Client: The target is methyltransferase type 11 from Syntrophobacter fumaroxidans: METDSGDRYRRLAPLYDGLTAPFLWSVRSDIRRIVQECGYRTVLDVCCGTGRMAMMLHGSGFSVSAVDLSPSMLARARKNSPPGIRYFLEDAARLHFQTASFDCAIISFALHEMNPSKRMHVLAETSRVTRKGGAIIVADYIRPRGMLANGFRAVVNIVERIAGKDHHANYVTFVREGGLEPLAAGLGMKLTVRRRAFMDNAAVMVIEANGTPRTLI

The starting minibinder is: MISLDELFRKQREAQDRKHASGGRDPEAEVDIDAIQMAKNARAGLPPRLEDLEERARRFARRRDALGMGPEDELEYVLRIYDPAAAERFRRRRR

Backbone model:
């Protein structure tokens, strides 16, 4: 008897990374383009992982701050980053930044990994630290439409199962509930889909920050 | 040495105090920033030189309310992160 998920993930991780890397790069490039088009200067990368999005934005001349809850991810991000990117060990549900500190914030493929309560807190806190009229750019999974998109969903489902039971359960719940749209609606935030990715299994979405959303219930 | 979990807990408590005061708790603001620096140091993210000017401006507002200078804030952070270094720093300040 053995622990299947960990061993299976280790063997399949290189294949998964190779299959997803071009799509992730394309999504990050689209996010950068949105930030450039809107004339933003100060950017927060929420749940930044190893800092790939933060590095891309810094290379484009933006003032970048980045947060993650994982010390090991941040250590790697710092080691591989140029000077000037500000990394912080934080829980995105309770950020230390003051209200309206950033022109724009980015949450890339992080919300689907969280339980529903944490998603609400992270989105609300991200809106708090983003100035009124600024943007929250979210890239994450959506409910696919059409036969080809639903076929590709089976592949995504398998990959998220390999990542672990909690990852898969959070992913399934996130997509079943309609992804980001009901979260944004619940917080009174306007959402626009800018681009679909991963054969319509994911999207780059923009939420206009409403300044100072206060209430979490 | 304070655990990382305890640093997160202490920061949440300071954030709750600041929220309860309507944002008018200078001591909580100092605590939040100091604990953040300590958390970063534990993650291998020591303060960077390019951040010093921004910190100095933010600290100046709190300084007036608490009677603290920049060296007082640094000692406060060192006390959390490395008590022995904090003691050496305190001695040099005299």
């Amino acid at each position: 008897m053995e622990t299947d998920s960990g061993d299976r993930y280790r063997r399949l991780a290189p294949l998964y990374d190779g299959l997803t890397a071009p799509f992730l790069w394309s999504v990050r490039s689209d996010i950068r383009r949105i930030v450039q088009e809107c004339g933003y200067r100060t950017v927060l990368d929420v749940c930044c992982g190893t800092g790939r999005m933060a590095m891309m934005l810094h290379g484009s001349g933006f003032s970048v701050s980045a947060v993650d809850l994982s010390p090991s991810m941040l250590a790697r991000a710092r080691k591989n980053s140029p000077p000037g990117i500000r990394y912080f060990l934080e829980d995105a549900a309770r950020l230390h930044f003051q209200t309206a500190s950033f022109d724009c914030a980015i949450i890339s493929f992080a919300l689907h990994e969280m339980n529903p309560s944490k998603r609400m807190h992270v989105l609300a806190e991200t809106s708090r630290v983003t100035r009124k009229g600024g943007a929250i750019i979210v890239a994450d999974y959506i409910r696919p439409r059409g036969m080809l998109a639903n076929g590709f969903r089976a592949v995504v489902n398998i990959v998220e199962r390999i990542a672990g039971k909690d990852h898969h359960a959070n992913y399934v719940t996130f997509v079943r509930e309609g992804g980001l749209e009901p979260l944004a609606a619940g917080l009174g935030m306007k959402l626009t889909v800018r681009r679909r990715a991963f054969m319509d299994n994911a999207a780059v979405m923009v939420i206009e920050a409403n300044g100072t959303p206060r209430t979490l219930i | 040495m304070i655990s990382l979990d305890e640093l997160f807990r202490k920061q949440r408590e300071a954030q709750d105090r600041k929220h309860a005061s309507g944002g008018r708790d200078p001591e909580a603001e100092v605590d939040i920033d100091a604990i953040q620096m300590a958390k970063n140091a534990r993650a291998g993210l020591p303060p960077r030189l390019e951040d010093l000017e921004e910190r100095a401006r933010r600290f100046a507002r709190r300084r007036d309310a608490l009677g603290m200078g920049p060296e007082d804030e640094l000692e406060y952070v060192l006390r959390i992160y490395d008590p022995a270094a904090a003691e050496r720093f305190r001695r040099r300040r005299r």

Consultant: All structures and outcomes here are computational predictions, not assay results.

Client: Binder Phe59, in helix 3, makes no lasting target contact. Should Phe59Tyr go into affinity maturation?

Consultant: Yes, predicted binding improves, and this becomes the reference, the design to beat. Tyr59 also makes no lasting contact, so the interface doesn't explain the gain.

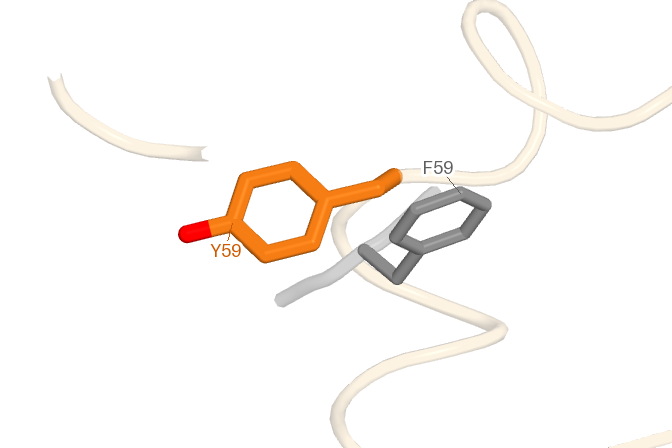
Phe59Tyr, with old side chain gray and new orange; target residues, blue in these close-ups, are too distant to appear. These views use one predicted model apiece and draw its polar contacts as dashes; some don't hold up in repeat predictions, and the text doesn't count them.

Client: Could Lys39Leu + Asn40His + Glu54Gln tighten the hold? In helix 2, Lys39 touches target Leu89 and hydrogen-bonds to its backbone, while Asn40 bonds to the backbone of target Tyr87 and Leu89. Glu54 forms a salt bridge with target Arg86.

Consultant: No, the predicted hold is far looser, with no reliable placement. Disrupted bonds to the target's strand may be responsible, but the mutations can't be separated.

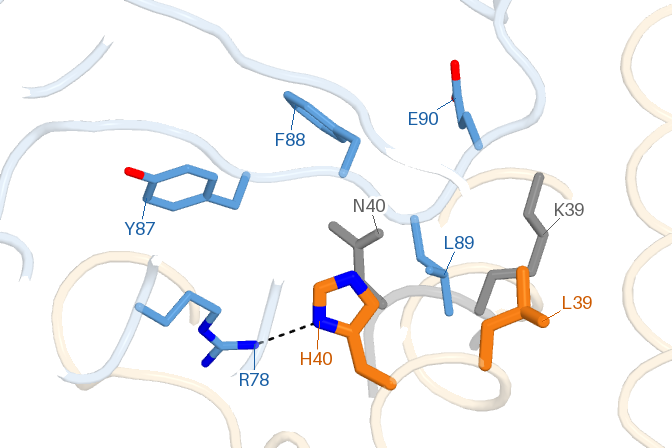
Lys39Leu and Asn40His beside target Tyr87, Phe88 and Leu89.

Client: Phe8, in helix 1, rests against target Leu69, Leu89 and Glu90, and Ile32 against target His96. Does Phe8Leu + Ile32Val leave binding unchanged?

Consultant: No, computed binding falls sharply, and the pose becomes uncertain. Both side chains shrink, possibly leaving gaps.

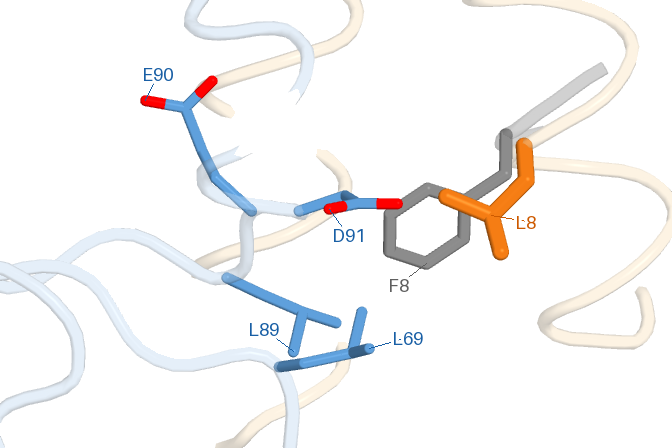
Phe8Leu overlaid on the reference pose, near target Leu69 and Leu89.

Client: Should Arg12Tyr + Lys39His + Arg48Tyr go forward? Besides Lys39's bond, Arg12 touches target Arg94, and loop residue Arg48 touches target Pro83, near the like-charged Arg78.

Consultant: No, it seems to undermine predicted binding severely, leaving no trustworthy pose. Any relief of repulsion is apparently outweighed, perhaps because histidine lacks lysine's reach.

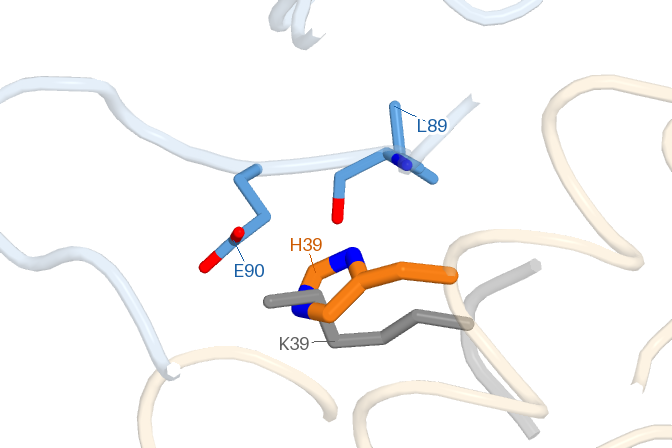
Lys39His overlaid near target Leu89 and Glu90.

Client: Asp51, in helix 3, pairs with target Arg86. Could Asp51Ala give a tighter hold?

Consultant: No, the modelled hold is much weaker and the position unresolved. Alanine cannot form the salt bridge, which suggests the acid matters here.

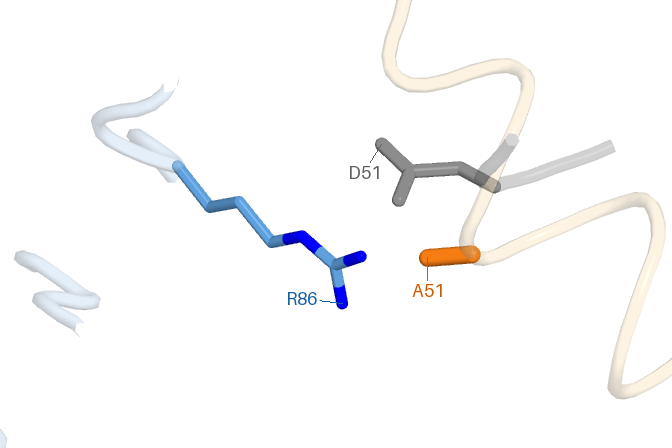
Asp51Ala overlaid beside target Arg86.

Client: Loop residue Leu45 nestles against target Leu74, Arg78 and Tyr87, and Glu54 pairs with target Arg86. Does Leu45Val + Glu54Leu leave binding as it is?

Consultant: No, predicted binding drops steeply, without a dependable pose. Valine may fit that patch poorly and leucine removes a charge; either could be the cause.

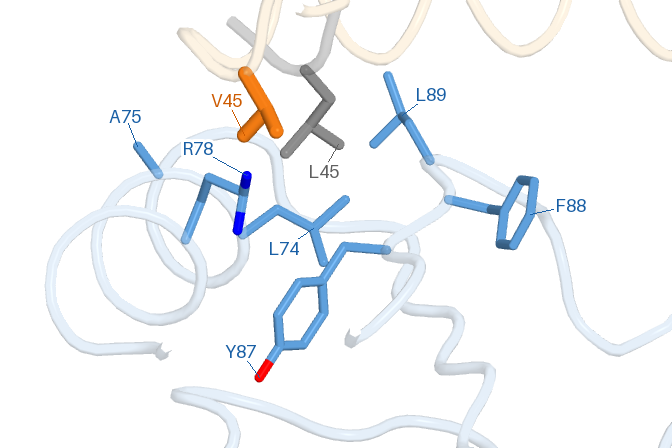
Leu45Val facing target Leu74, Arg78 and Tyr87.

Client: Should Lys39Asp + Asn40Met be adopted? Both current residues bond to target Leu89's backbone.

Consultant: No, expected binding suffers badly, and no clear pose emerges. Neither new side chain can donate a hydrogen bond, and aspartate might repel target Glu90.

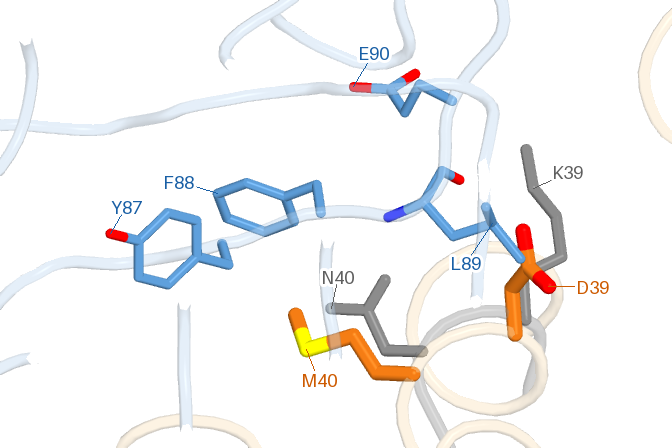
Lys39Asp and Asn40Met overlaid along target Tyr87 to Glu90.

Client: Could Phe8His + Glu29Lys strengthen the grip? Phe8 covers target Leu69 and Leu89; Glu29 has no persistent contact.

Consultant: No, the predicted grip is far weaker and the placement doubtful. A polar ring probably suits those leucines less, though the charge reversal could contribute.

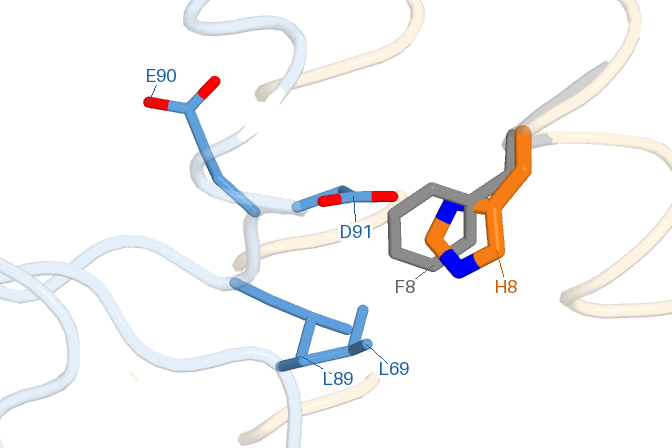
Phe8His overlaid near target Leu69 and Leu89.

Client: Phe8 and Lys39 both touch target Leu89, and Asp16 pairs with target Arg94. Is binding unchanged by Phe8Leu + Asp16Glu + Lys39Leu?

Consultant: No, computed binding goes far down, with no settled pose. Glutamate keeps the charge, so I suspect the lost ring or amine, without proof.

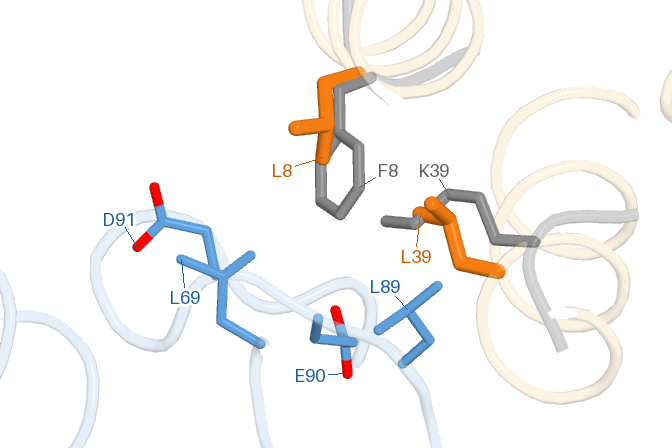
Phe8Leu and Lys39Leu overlaid around target Leu89.

Client: Should His19Ser + Gln36Leu + Arg48Ile go in? His19 lacks a stable contact, and Arg48 is near target Arg78. Gln36, in helix 2, bonds to target Leu89's backbone and touches Phe88, Glu90 and His96.

Consultant: No, it seems very damaging to predicted binding, and the pose is unreliable. Losing Gln36's amide is one plausible cause.

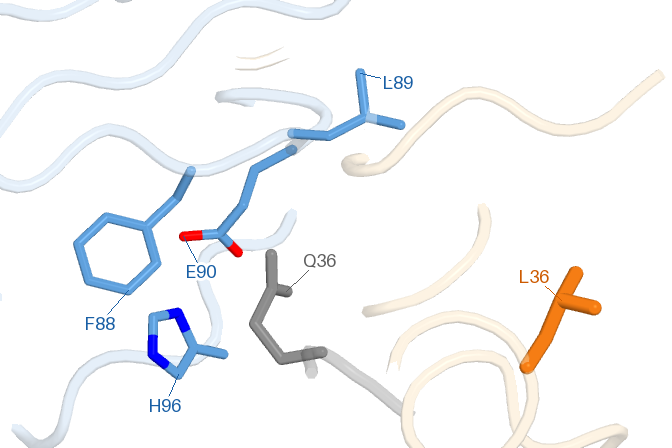
Gln36Leu overlaid near target Phe88, Leu89 and His96.

Client: Could Lys39Tyr alone, replacing that bond to target Leu89, tighten the hold?

Consultant: No, the modelled hold loosens greatly, with no credible placement. This isolates position 39: a rigid ring probably cannot position a donor as lysine does.

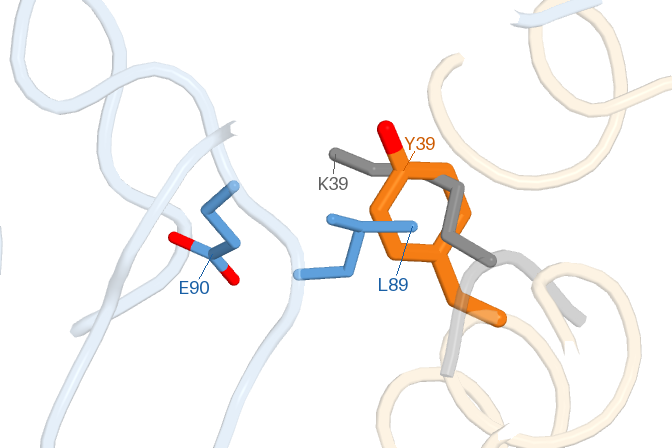
Lys39Tyr beside target Leu89 and Glu90.

Client: Does Phe8Ala + Glu29Thr + Leu45Phe leave binding unchanged? Phe8 and Leu45 lie against the target's leucines, while Glu29 has no regular partner.

Consultant: No, predicted binding plunges, and the pose is undetermined. Alanine may leave a cavity, or phenylalanine may crowd target Leu74 and Tyr87.

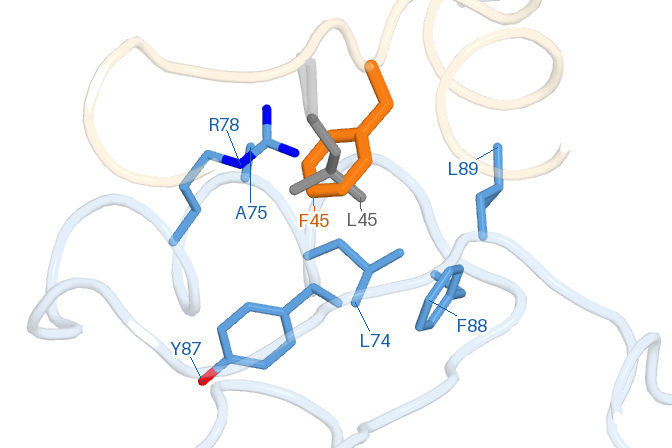
Leu45Phe facing target Leu74, Arg78 and Tyr87.

Client: Gln36 bonds to target Leu89's backbone, next to Glu90. Should Gln36Glu be included?

Consultant: No, expected binding is much poorer, with no convincing pose. The shape is similar, but glutamate, like leucine earlier, lacks the donor. It may also repel target Glu90.

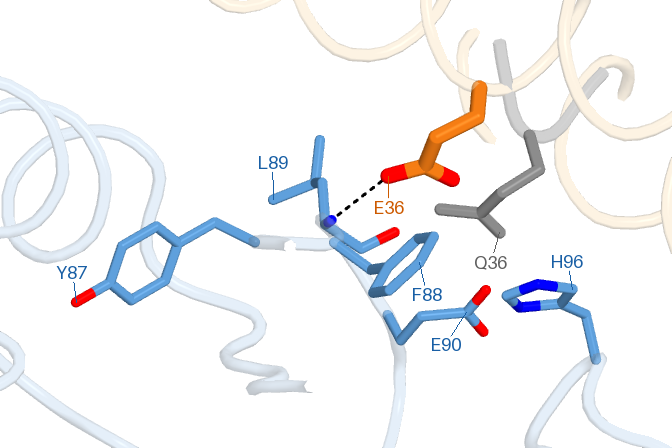
Gln36Glu near target Leu89, Glu90 and His96.

Client: Could Lys39Arg, at the same backbone contact with target Leu89, give a firmer hold?

Consultant: No, the predicted hold is far looser and the placement unclear. Positive charge is apparently not enough; lysine's size and geometry seem to matter.

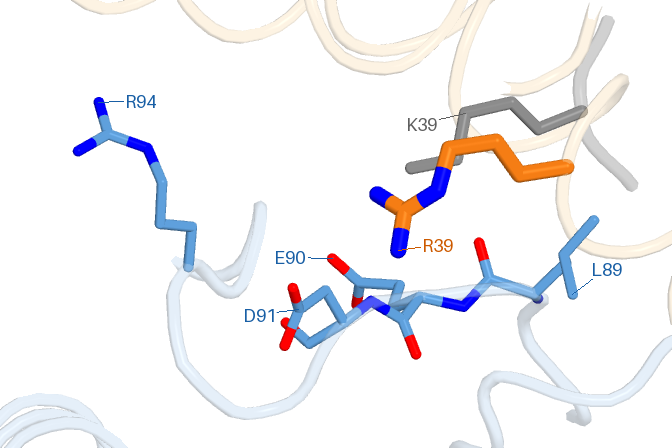
Lys39Arg overlaid near target Leu89, Glu90 and Arg94.

Client: With Lys39 on target Leu89 and Arg48 near Pro83 and Arg78, does Lys39Ile + Arg48Gly leave binding alone?

Consultant: No, computed binding declines heavily, without a secure pose. Isoleucine lacks the amine, and glycine may loosen the loop.

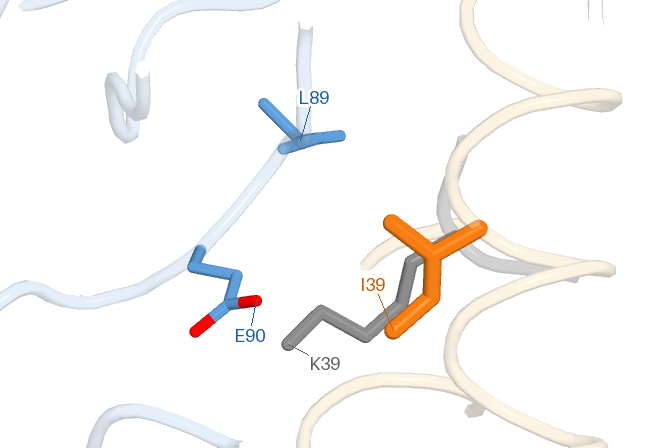
Lys39Ile beside target Leu89 and Glu90.

Client: Lys18 and His19, in helix 1, have no lasting target contacts. Should Lys18Arg + His19Arg go forward?

Consultant: Yes, it seems to boost predicted binding and becomes the reference. Arg18 bonds to the backbone of target His96 and Phe97, plausibly offsetting its nearness to target Arg128 and Arg19's to Arg94. Binder Arg12 and Glu29 gain hydrogen bonds to target Arg94 and Gln98, respectively. Asp51 and Glu54 lose their salt bridges, so that pairing may not fully explain the Asp51Ala result.

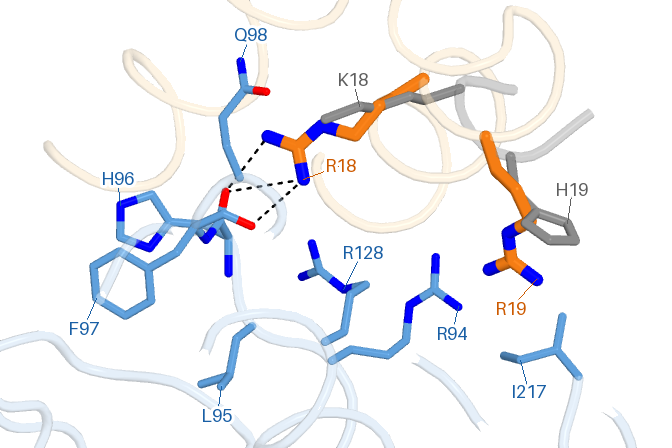
Lys18Arg and His19Arg near target Arg94, His96, Phe97 and Arg128.

Client: Could Arg18Lys + Leu52Pro + Arg79Ala tighten the hold? Arg18 has those backbone bonds; Leu52 and Arg79 make no regular target contact.

Consultant: No, the modelled hold is much looser and the pose uncertain. Earlier references tolerate Lys18, so proline disrupting helix 3 is also a suspect.

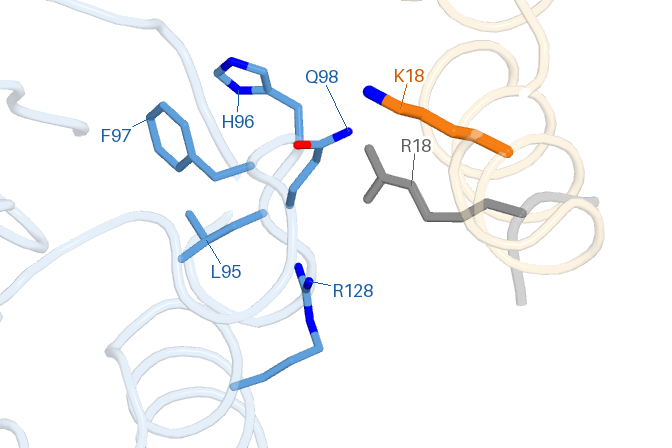
Arg18Lys near target His96, Phe97 and Arg128.

Client: Pro47 in the loop, Leu52 in helix 3 and Glu71 in helix 5 lack persistent target contacts. Does Pro47Gln + Leu52Val + Glu71Leu leave binding unchanged?

Consultant: No, predicted binding goes up, making this the reference. Gln47 lies against target Phe88, while Val52 and Leu71 stay out of contact. Binder Gln15 and Arg18 add backbone bonds to target Arg94 and Leu95, respectively, though Glu29's bond and Ala43's contact with target Pro71 disappear. The broader contact may help, but no single mutation can be credited.

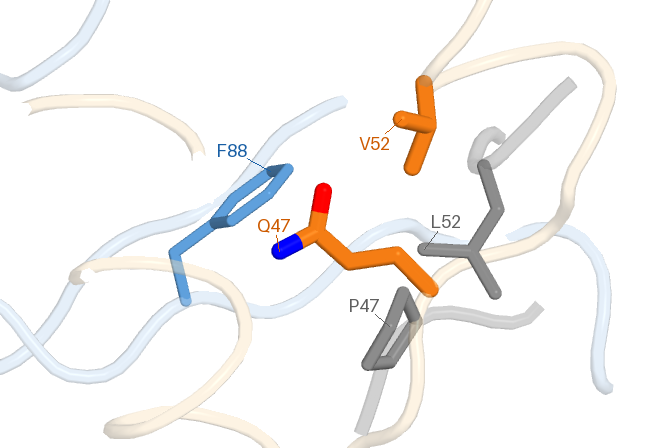
Pro47Gln and Leu52Val, with the old binder overlaid on the new pose, and target Phe88.

Client: Which design is best overall?

Consultant: The one carrying Lys18Arg + His19Arg + Pro47Gln + Leu52Val + Phe59Tyr + Glu71Leu. It is predicted to bind far better than the start, with a confidently modelled interface: MISLDELFRKQREAQDRRRASGGRDPEAEVDIDAIQMAKNARAGLPQRLEDVEERARRYARRRDALGMGPLDELEYVLRIYDPAAAERFRRRRR

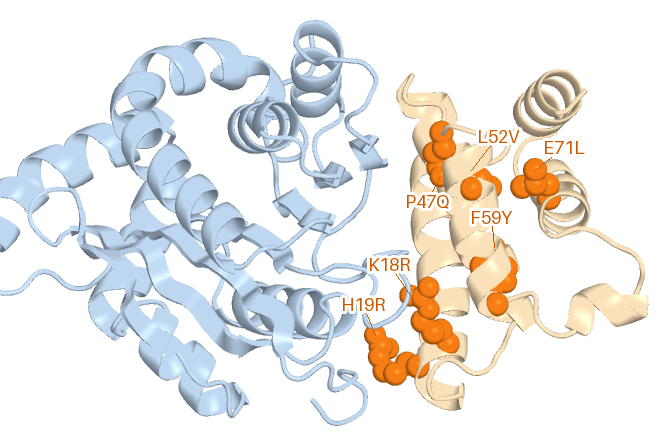
The final complex, with target pale blue, binder pale orange and changed side chains as orange spheres.

Client: What does this target want from a binder?

Consultant: The predictions favor hydrogen-bond donors facing its exposed backbone: binder Gln36, Lys39 and Asn40 along target Tyr87 to Leu89, and Gln15 and Arg18 along Arg94 to Phe97. They also favor fitted hydrophobic side chains at Phe8, Ile32 and Leu45, and acids at Asp16 and Asp51 opposite target Arg94 and Arg86.

The clearest things to avoid are replacing Lys39, even with arginine, making Gln36 acidic and cutting Asp51 to alanine. Resizing the hydrophobic residues or putting proline in helix 3 also looks risky, though only combinations show it. The predicted gains all come from steps at positions that previously had no lasting target contact.